Interviewer: The target is a cupredoxin domain-containing protein from Hyphomicrobiales: MAVAFCGGALVAASPALAEDGPTLTLTVKDHKFDQAQPKAVANKPFTIIVKNLDQTPMEFESKSLRVEKIIKGGAEASFKIRALAPGKYKFEDEFHDKTAKGELVVE

The starting antibody Fv, numbered sequentially along each chain, is: VH: EVQLVESGGGLVQPGGSLRLSCAASGFTISDYGMHWVRQAPGKGLEWVAYIFQDVDLISYADSVKGRFTISADTSKNTAYLQMNSLRAEDTAVYYCARSLSTTSKALAYWGQGTLVTVSS VL: DIQMTQSPSSLSASVGDRVTITCRASQSNSKDAAWYQQKPGKAPKLLIYSDTTLFSGVPSRFSGSRSGTDFTLTISSLQPEDFATYYCQQGKNALWTFGQGTKVEIK

Structure prediction before any mutation:
């Protein structure tokens, strides 16, 4: 298991848990994603966790990732993502789409 | 079976107040977007207000902002529209409606409406 | 707010006619239009959502399409029960607007 420090308890992680896929965490604050071009591994299912740190609701939406959900202020949501071909997959907060958008880079 | 029943309409003087109720059955009201839509006599549909209680989302048409308040009470499974500072142009049939799904923009289920008349 | 300009305001048609009603959105990023039918003294009924999807129980003679900011409702062969008023609607960013309505009358 390659260990990357993303801060906190994951550093103490034991060998990978059975059935747990890779997890990508996106955070929204001040109507902006913390990552404009996050990365994922092609041809492998994974999980996206979206954390809304703002006080107002957001709507995480991506047609190409087949996800759409309203996430209230201070809450988070988890999305299981199918194996993806290499490419770029757009996503946004529909309520703040001028500032809160990004593009998942799958390689 | 989804059902929506509006009540509380009536005759009120300009500057007055009225509270409309929308009793819901067949679903939990906090799990969906709820709307108020009005129709003045002989006129088209005008969206008024929206609440999705589970995600703390509320919005209003500019024509009613500051005068109307939408709310919901999950224990009674009922949405409300508190209408203050009423004007003649607020005269309409008021419909309660529920969104098709948690994220859909479409209003799939409608009540039969309750009439509000604002007249001196 | 996105405004929906609906045309025509009224039309006269015969049973069997093809009827087309158009809504134009004021902003280029508009999508996910819905269409409603309303008869006098009754609540509106949803016909089409997400631009093109028929709501449950709606006859296949009804169809919707989108080209840019132009949204179209078509009734391929008008039936006696189709004489009614039709409205388009959008709801981007949790702000809803309806078109002005189109009254379809018997000729």
């Amino acid at each position: 298991m390659a260990v990357a420090f993303c801060g906190g308890a994951l550093v103490a992680a034991s060998p990978a848990l059975a059935e747990d896929g890779p997890t990508l965490t996106l955070t929204v604050k001040d109507h902006k994603f913390d990552q404009a071009q996050p990365k994922a591994v092609a041809n492998k299912p994974f999980t996206i966790i979206v954390k809304n740190l703002d006080q107002t609701p957001m709507e995480f939406e991506s047609k190409s990732l087949r996800v759409e959900k309203i996430i209230k202020g201070g809450a988070e949501a988890s999305f299981k993502i199918r194996a993806l071909a290499p490419g770029k997959y757009k996503f946004e907060d529909e309520f703040h789409d001028k500032t809160a958008k990004g593009e998942l880079v799958v390689e | 079976e989804v059902q929506l029943v509006e009540s509380g309409g009536g005759l009120v003087q300009p500057g007055g107040s009225l509270r409309l109720s929308c009793a819901a059955s067949g679903f939990t009201i906090s799990d969906y977007g709820m709307h108020w839509v009005r129709q003045a006599p002989g006129k088209g549909l005008e969206w008024v207000a929206y609440i999705f209680q589970d995600v703390d989302l509320i919005s209003y048409a500019d024509s009613v902002k500051g005068r109307f308040t939408i709310s919901a009470d999950t224990s009674k499974n009922t949405a409300y529209l508190q209408m203050n500072s009423l004007r003649a142009e607020d005269t309409a049939v008021y419909y309660c409606a529920r969104s098709l799904s948690t994220t859909s923009k479409a209003l799939a289920y409608w009540g039969q409406g309750t009439l509000v008349t604002v007249s001196s | 707010d996105i405004q929906m300009t609906q045309s025509p305001s009224s039309l006269s048609a015969s049973v069997g006619d093809r009827v087309t009603i158009t809504c134009r959105a004021s902003q280029s990023n508009s999508k996910d239009a819905a269409w409603y039918q309303q008869k006098p003294g009754k609540a509106p009924k949803l016909l089409i959502y997400s631009d093109t999807t028929l709501f449950s129980g709606v006859p296949s003679r009804f169809s919707g399409s989108r080209s840019g900011t132009d949204f179209t409702l078509t009734i391929s062969s008008l039936q006696p029960e189709d004489f009614a008023t039709y409205y388009c609607q959008q709801g981007k960013n949790a702000l809803w607007t309806f078109g002005q309505g189109t009254k379809v009358e018997i000729k």

Designer: Every structure and binding effect here is a prediction from modelled interfaces, not a measurement.

Interviewer: Take VH Leu57 to Tyr, VH Thr103 to Ser and VL Asn29 to Tyr. Leu57 rests against target Pro57 and Phe95, Thr103 meets target Glu68, and Asn29 grazes target Asp97. Where does this variant land?

Designer: Below the starting baseline in predicted binding. VH Tyr57 keeps both partners, but VH Ser103 barely reaches Glu68 and VL Tyr29 has no steady contact. Losing threonine's methyl may cost packing.

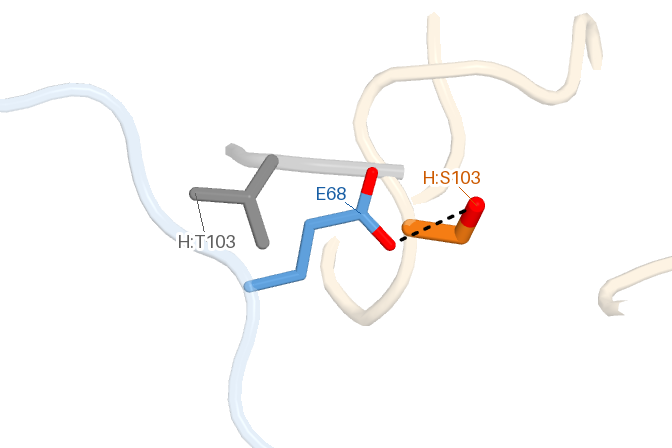
VH Thr103 to Ser by target Glu68, with the old side chain gray, the new orange and the target blue. Dashes in these pictures mark polar contacts in a single prediction; only those that persist from model to model count as bonds in the text.

Interviewer: What's the verdict on VH Thr102 to Asp? The threonine brushes target Ile70.

Designer: Favorable: predicted binding strengthens, making this the baseline. The aspartate also edges toward target Lys69, so charge attraction may help.

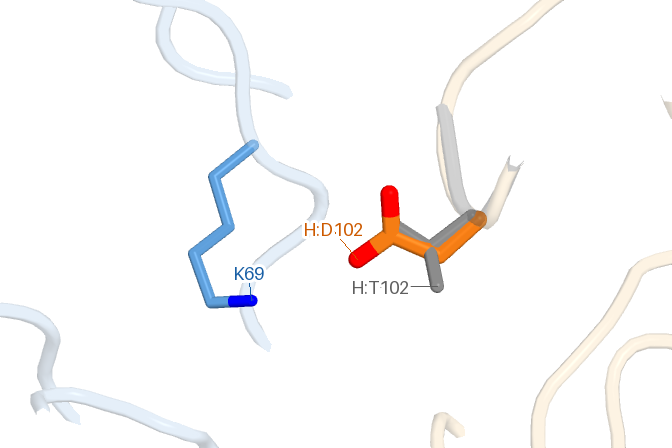
VH Thr102 to Asp near target Lys69.

Interviewer: VH Phe52 packs against target Ile70. Is Phe52 to Ile tolerated?

Designer: Yes, with predicted affinity about unchanged, so the baseline stays. Isoleucine only skims Ile70, but VH Thr103 now packs there, perhaps compensating.

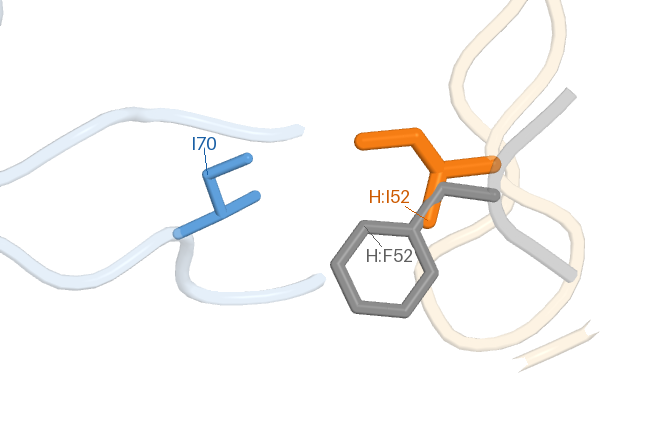
VH Phe52 to Ile beside target Ile70.

Interviewer: In VH, consider Asp54 to Ser, Val55 to Ile and Asp56 to Ala. Target Lys72 grazes Asp54 and forms a salt bridge with Asp56, while Val55 contacts both it and target Ile70. Is association less stable?

Designer: Yes, far less in the model. VH Ile55 adds packing against target Pro57, but alanine cannot keep the salt bridge, a likely cost.

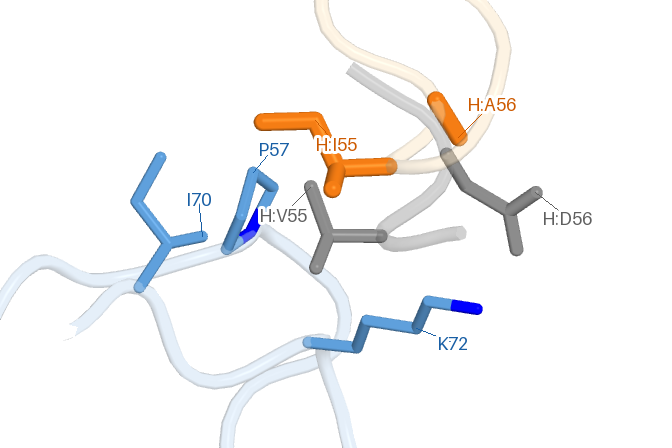
VH Val55 to Ile and Asp56 to Ala, with target Pro57, Ile70 and Lys72.

Interviewer: Evaluate VH Phe52 to Ile with VL Asp51 to Asn and VL Lys92 to Arg. Phe52 sits against target Ile70, Asp51 has no steady contact, and Lys92 pairs with target Asp97.

Designer: A better predicted binder, so all three carry forward. VL Arg92 bridges target Glu92, Glu94 and Asp97, while VH Ile52 touches lightly and VL Asn51 stays clear. Arginine's broad charged tip plausibly suits this acidic cluster, though its effect isn't isolated.

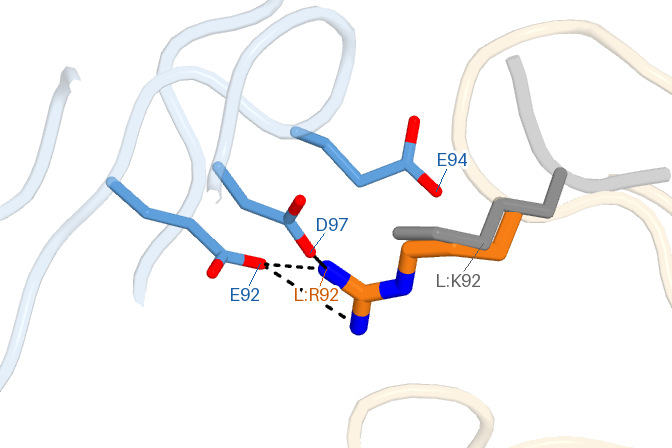
VL Lys92 to Arg with target Glu92, Glu94 and Asp97.

Interviewer: Now VH Asp54 to Arg, VL Asp32 to Tyr and VL Arg92 to Tyr. Asp54 brushes target Lys72, Asp32 pairs with target Lys63, and Arg92 holds that cluster. Where does this land?

Designer: Far below the baseline, by prediction. VL Tyr92 packs against target Glu94 and hydrogen-bonds to Asp97, but neither tyrosine can form salt bridges, which probably hurts.

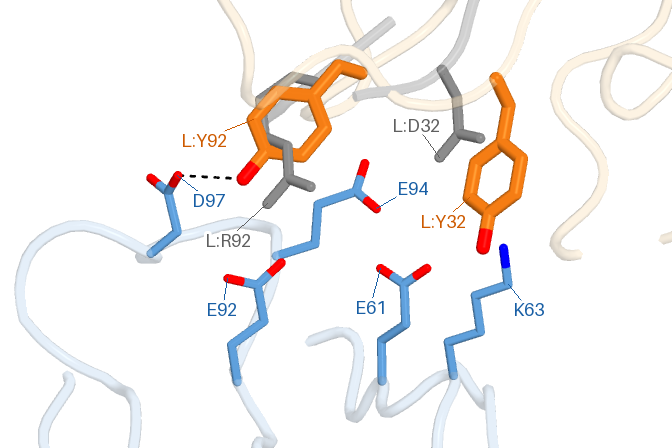
VL Arg92 to Tyr and Asp32 to Tyr, with target Glu61, Lys63, Glu92, Glu94 and Asp97.

Interviewer: What's the verdict on VH Ile52 to Leu, VH Thr103 to Arg and VL Asp32 to Lys? Ile52 skims target Ile70, Thr103 nestles against target Glu59, Glu68, Lys69 and Ile70, and Asp32 pairs with target Lys63.

Designer: Unfavorable: much weaker predicted binding. VL Lys32 bridges target Glu61 and Glu68, yet VH Arg103 merely grazes Glu68, and VL Asn93 loses hydrogen bonds. Arginine may be too long for threonine's niche.

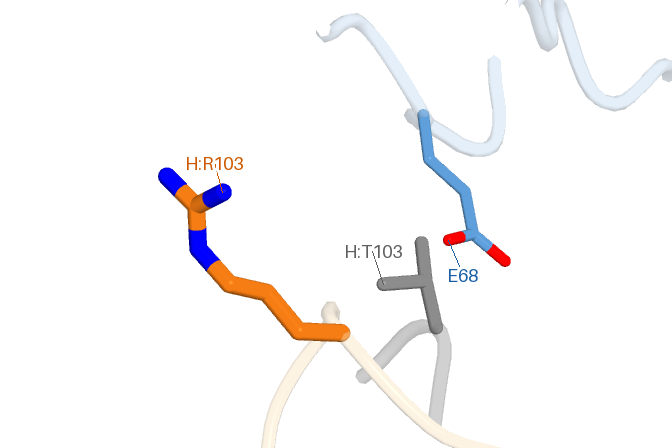
VH Thr103 to Arg near target Glu68.

Interviewer: Is VH Thr103 to Arg tolerated alongside VL Gln27 to Glu and VL Asn29 to Tyr? Thr103 fills that niche, Gln27 brushes target Lys98, and Asn29 hydrogen-bonds to target Asp97.

Designer: No, predicted affinity falls sharply. VL Glu27 and Tyr29 both engage Lys98, but the Asp97 hydrogen bond goes, VH Arg103 retains only Glu68, and VL Arg92 releases target Glu92 and Glu94. Those losses apparently outweigh the gains.

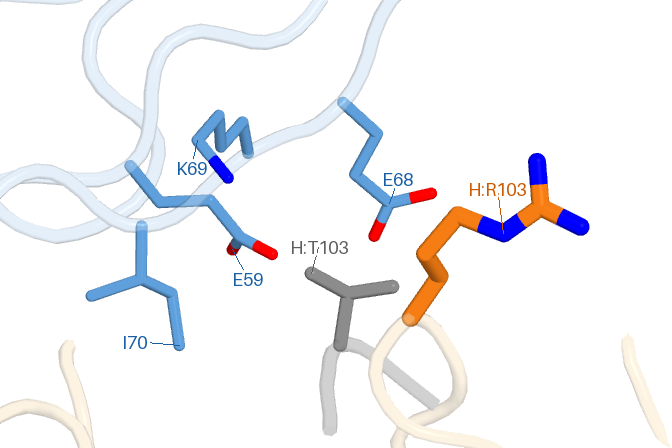
VH Thr103 to Arg with target Glu59, Glu68, Lys69 and Ile70.

Interviewer: Do VH Asp102 to Thr, VL Arg92 to Lys and VL Ala94 to Ser destabilize association? Asp102 skims target Ile70, Arg92 bridges the acidic cluster, and Ala94 lies against target Phe95.

Designer: Yes, greatly, in the model. VL Lys92 pairs only with target Asp97, and polar VL Ser94 hardly meets Phe95. The earlier gain from VH Asp102 is also reversed, so all three may contribute.

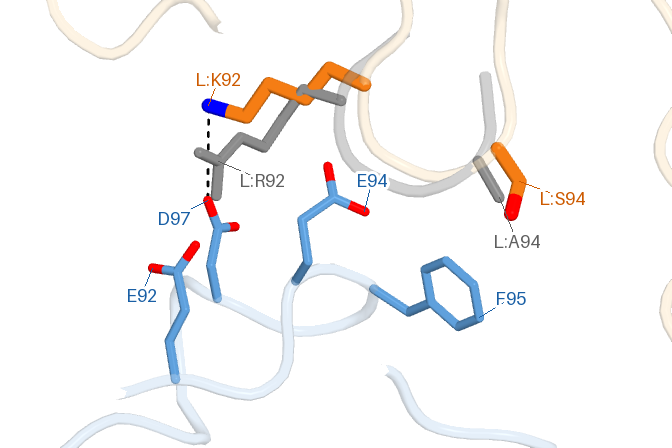
VL Arg92 to Lys and Ala94 to Ser, with target Glu92, Glu94, Phe95 and Asp97.

Interviewer: Evaluate VH Asp54 to Tyr, VH Thr103 to Ile and VL Asn29 to Ser. Asp54 grazes target Lys72, Thr103 occupies its niche, and Asn29 bonds to target Asp97.

Designer: A far worse predicted binder. VH Tyr54 makes only glancing contacts, VH Ile103 keeps target Glu68 and Ile70 but loses Glu59 and Lys69, and VL Ser29 drops the hydrogen bond. The niche may prefer threonine's compact, partly polar shape.

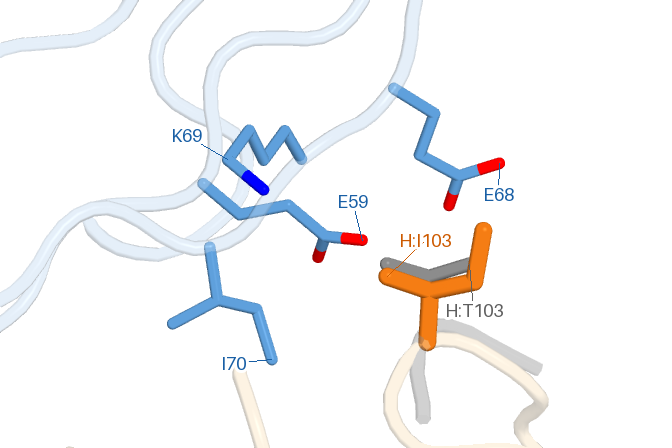
VH Thr103 to Ile with target Glu59, Glu68, Lys69 and Ile70.

Interviewer: Where do VH Ile52 to Tyr, VH Asp56 to Arg and VL Asn93 to Arg land? Ile52 brushes target Ile70, Asp56 pairs with target Lys72, and Asn93 hydrogen-bonds to target Asp97 and the backbone of Glu94 and Phe95.

Designer: Below the baseline in predicted binding. VH Tyr52 packs against Ile70 and VL Arg93 bridges Asp97. However, Arg93 gives up side-chain bonds to the target backbone, and VH Arg56 cannot pair with a lysine, both plausible costs.

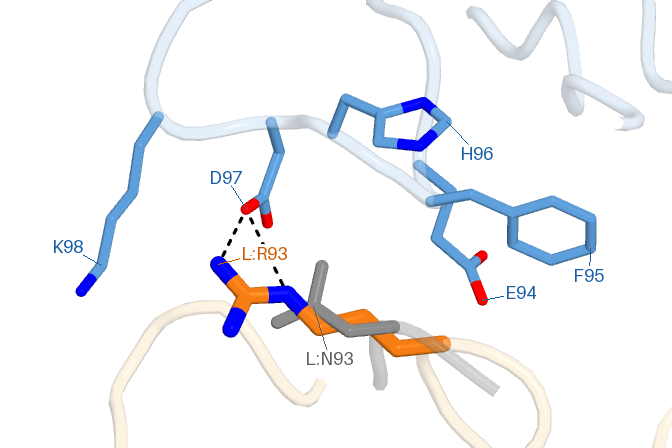
VL Asn93 to Arg with target Glu94, Phe95 and Asp97.

Interviewer: What's the verdict on VH Asp54 to Glu, VL Ser30 to Val and VL Asp32 to Glu? Asp54 skims target Lys72, Ser30 has no steady partner, and Asp32 bridges target Lys63.

Designer: Favorable: stronger predicted binding, and a new baseline. The contacts don't explain it. VH Glu54 still only skims Lys72, VL Val30 stays clear, and VL Glu32 trades its salt bridge for a spot near like-charged target Glu61.

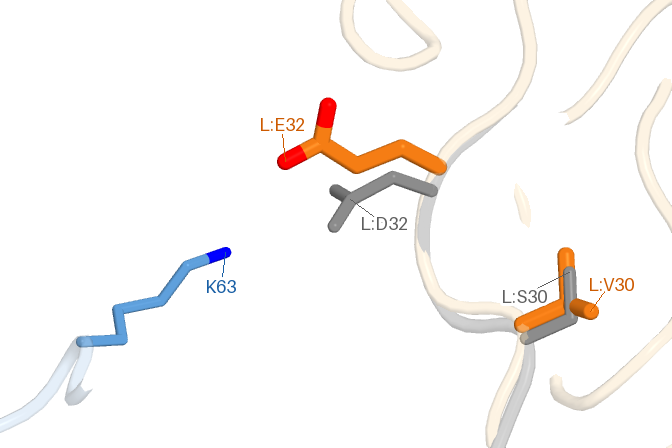
VL Asp32 to Glu and Ser30 to Val, with target Lys63.

Interviewer: Is VL Asn93 to Gly tolerated? The asparagine bonds to target Asp97 and the Glu94 backbone.

Designer: No, predicted affinity drops. Only the bond from glycine's own backbone to Glu94 survives, and VL Arg92 loses its Glu94 salt bridge. The amide probably both grips the target and steadies its neighbor.

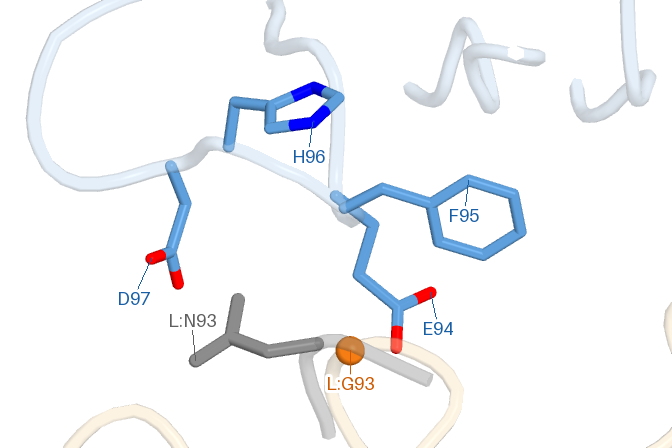
VL Asn93 to Gly with target Glu94 and Asp97.

Interviewer: VH Val55 leans on target Ile70. Does Val55 to Tyr make association less stable?

Designer: No, modelled stability is about the same, and valine stays. Tyrosine keeps Ile70 and reaches target Lys72, suggesting room for bulk but little reward.

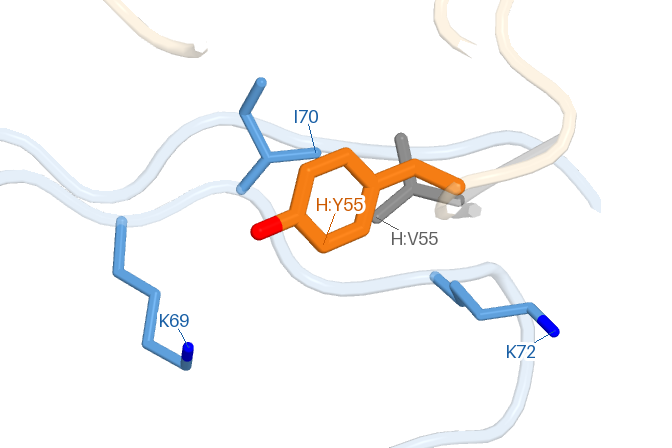
VH Val55 to Tyr with target Ile70 and Lys72.

Interviewer: Evaluate VH Tyr50 to Gly. The tyrosine lightly touches target Phe95.

Designer: A worse predicted binder. Glycine has no steady contact. So faint a touch hardly explains the loss; the ring may also support nearby binder loops.

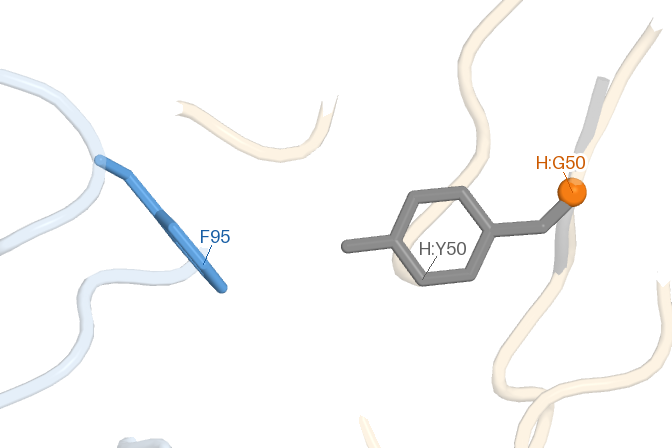
VH Tyr50 to Gly near target Phe95.

Interviewer: VL Asn29 hydrogen-bonds to target Asp97. Where does Asn29 to Gln land?

Designer: Below the baseline, by prediction. Glutamine only grazes Asp97, so its extra methylene probably misplaces the amide.

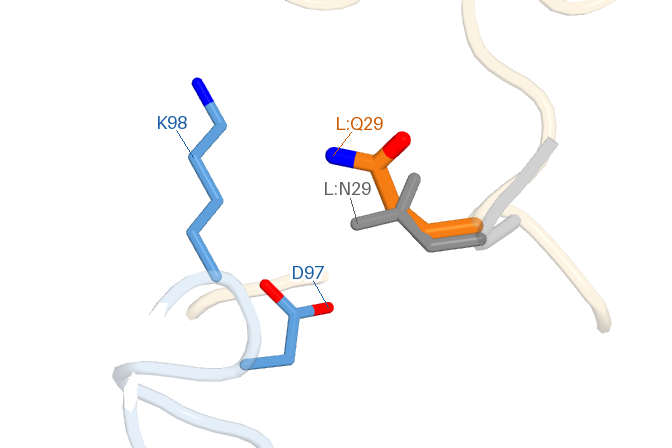
VL Asn29 to Gln with target Asp97 and Lys98.

Interviewer: Which design comes out best overall?

Designer: The one carrying VH Ile52, Glu54 and Asp102 with VL Val30, Glu32, Asn51 and Arg92. Its modelled interface is confident, and its predicted binding is far better than the start's: VH: EVQLVESGGGLVQPGGSLRLSCAASGFTISDYGMHWVRQAPGKGLEWVAYIIQEVDLISYADSVKGRFTISADTSKNTAYLQMNSLRAEDTAVYYCARSLSDTSKALAYWGQGTLVTVSS VL: DIQMTQSPSSLSASVGDRVTITCRASQSNVKEAAWYQQKPGKAPKLLIYSNTTLFSGVPSRFSGSRSGTDFTLTISSLQPEDFATYYCQQGRNALWTFGQGTKVEIK

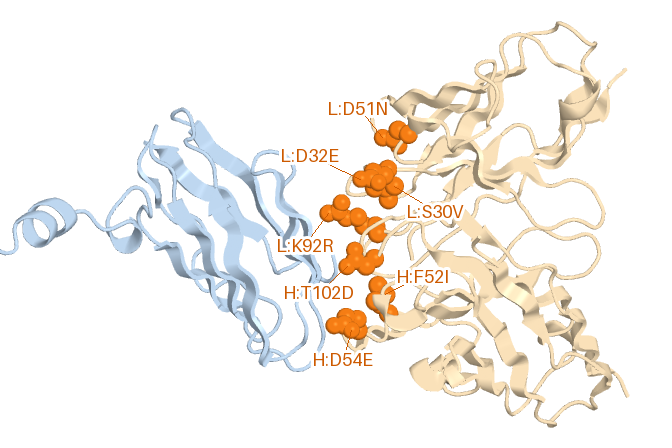
The final complex, with the target pale blue, the binder pale orange and changed side chains as orange spheres.

Interviewer: What does this target want from a binder?

Designer: The predictions favor positive charge at its acidic patch: VL Arg92 against target Glu92, Glu94 and Asp97, and the unchanged VH Lys105 against target Glu59 and Glu94. Short amides at VL Asn29 and Asn93 supply hydrogen bonds there. Target Lys72 and Lys69 appear to suit acids at VH Asp56 and Asp102.

For packing, they favor compact VH Thr103 against target Glu68, Lys69 and Ile70, a hydrophobic side chain at VH 55, and VH Leu57, VH Tyr50 and VL Ala94 around target Phe95.

They argue against removing the VL Asn93 or VH Tyr50 side chains, or lengthening VL Asn29. Replacing VH Thr103 or losing the acids at VH 54 and 56 also looks costly, though that evidence comes only from combined replacements.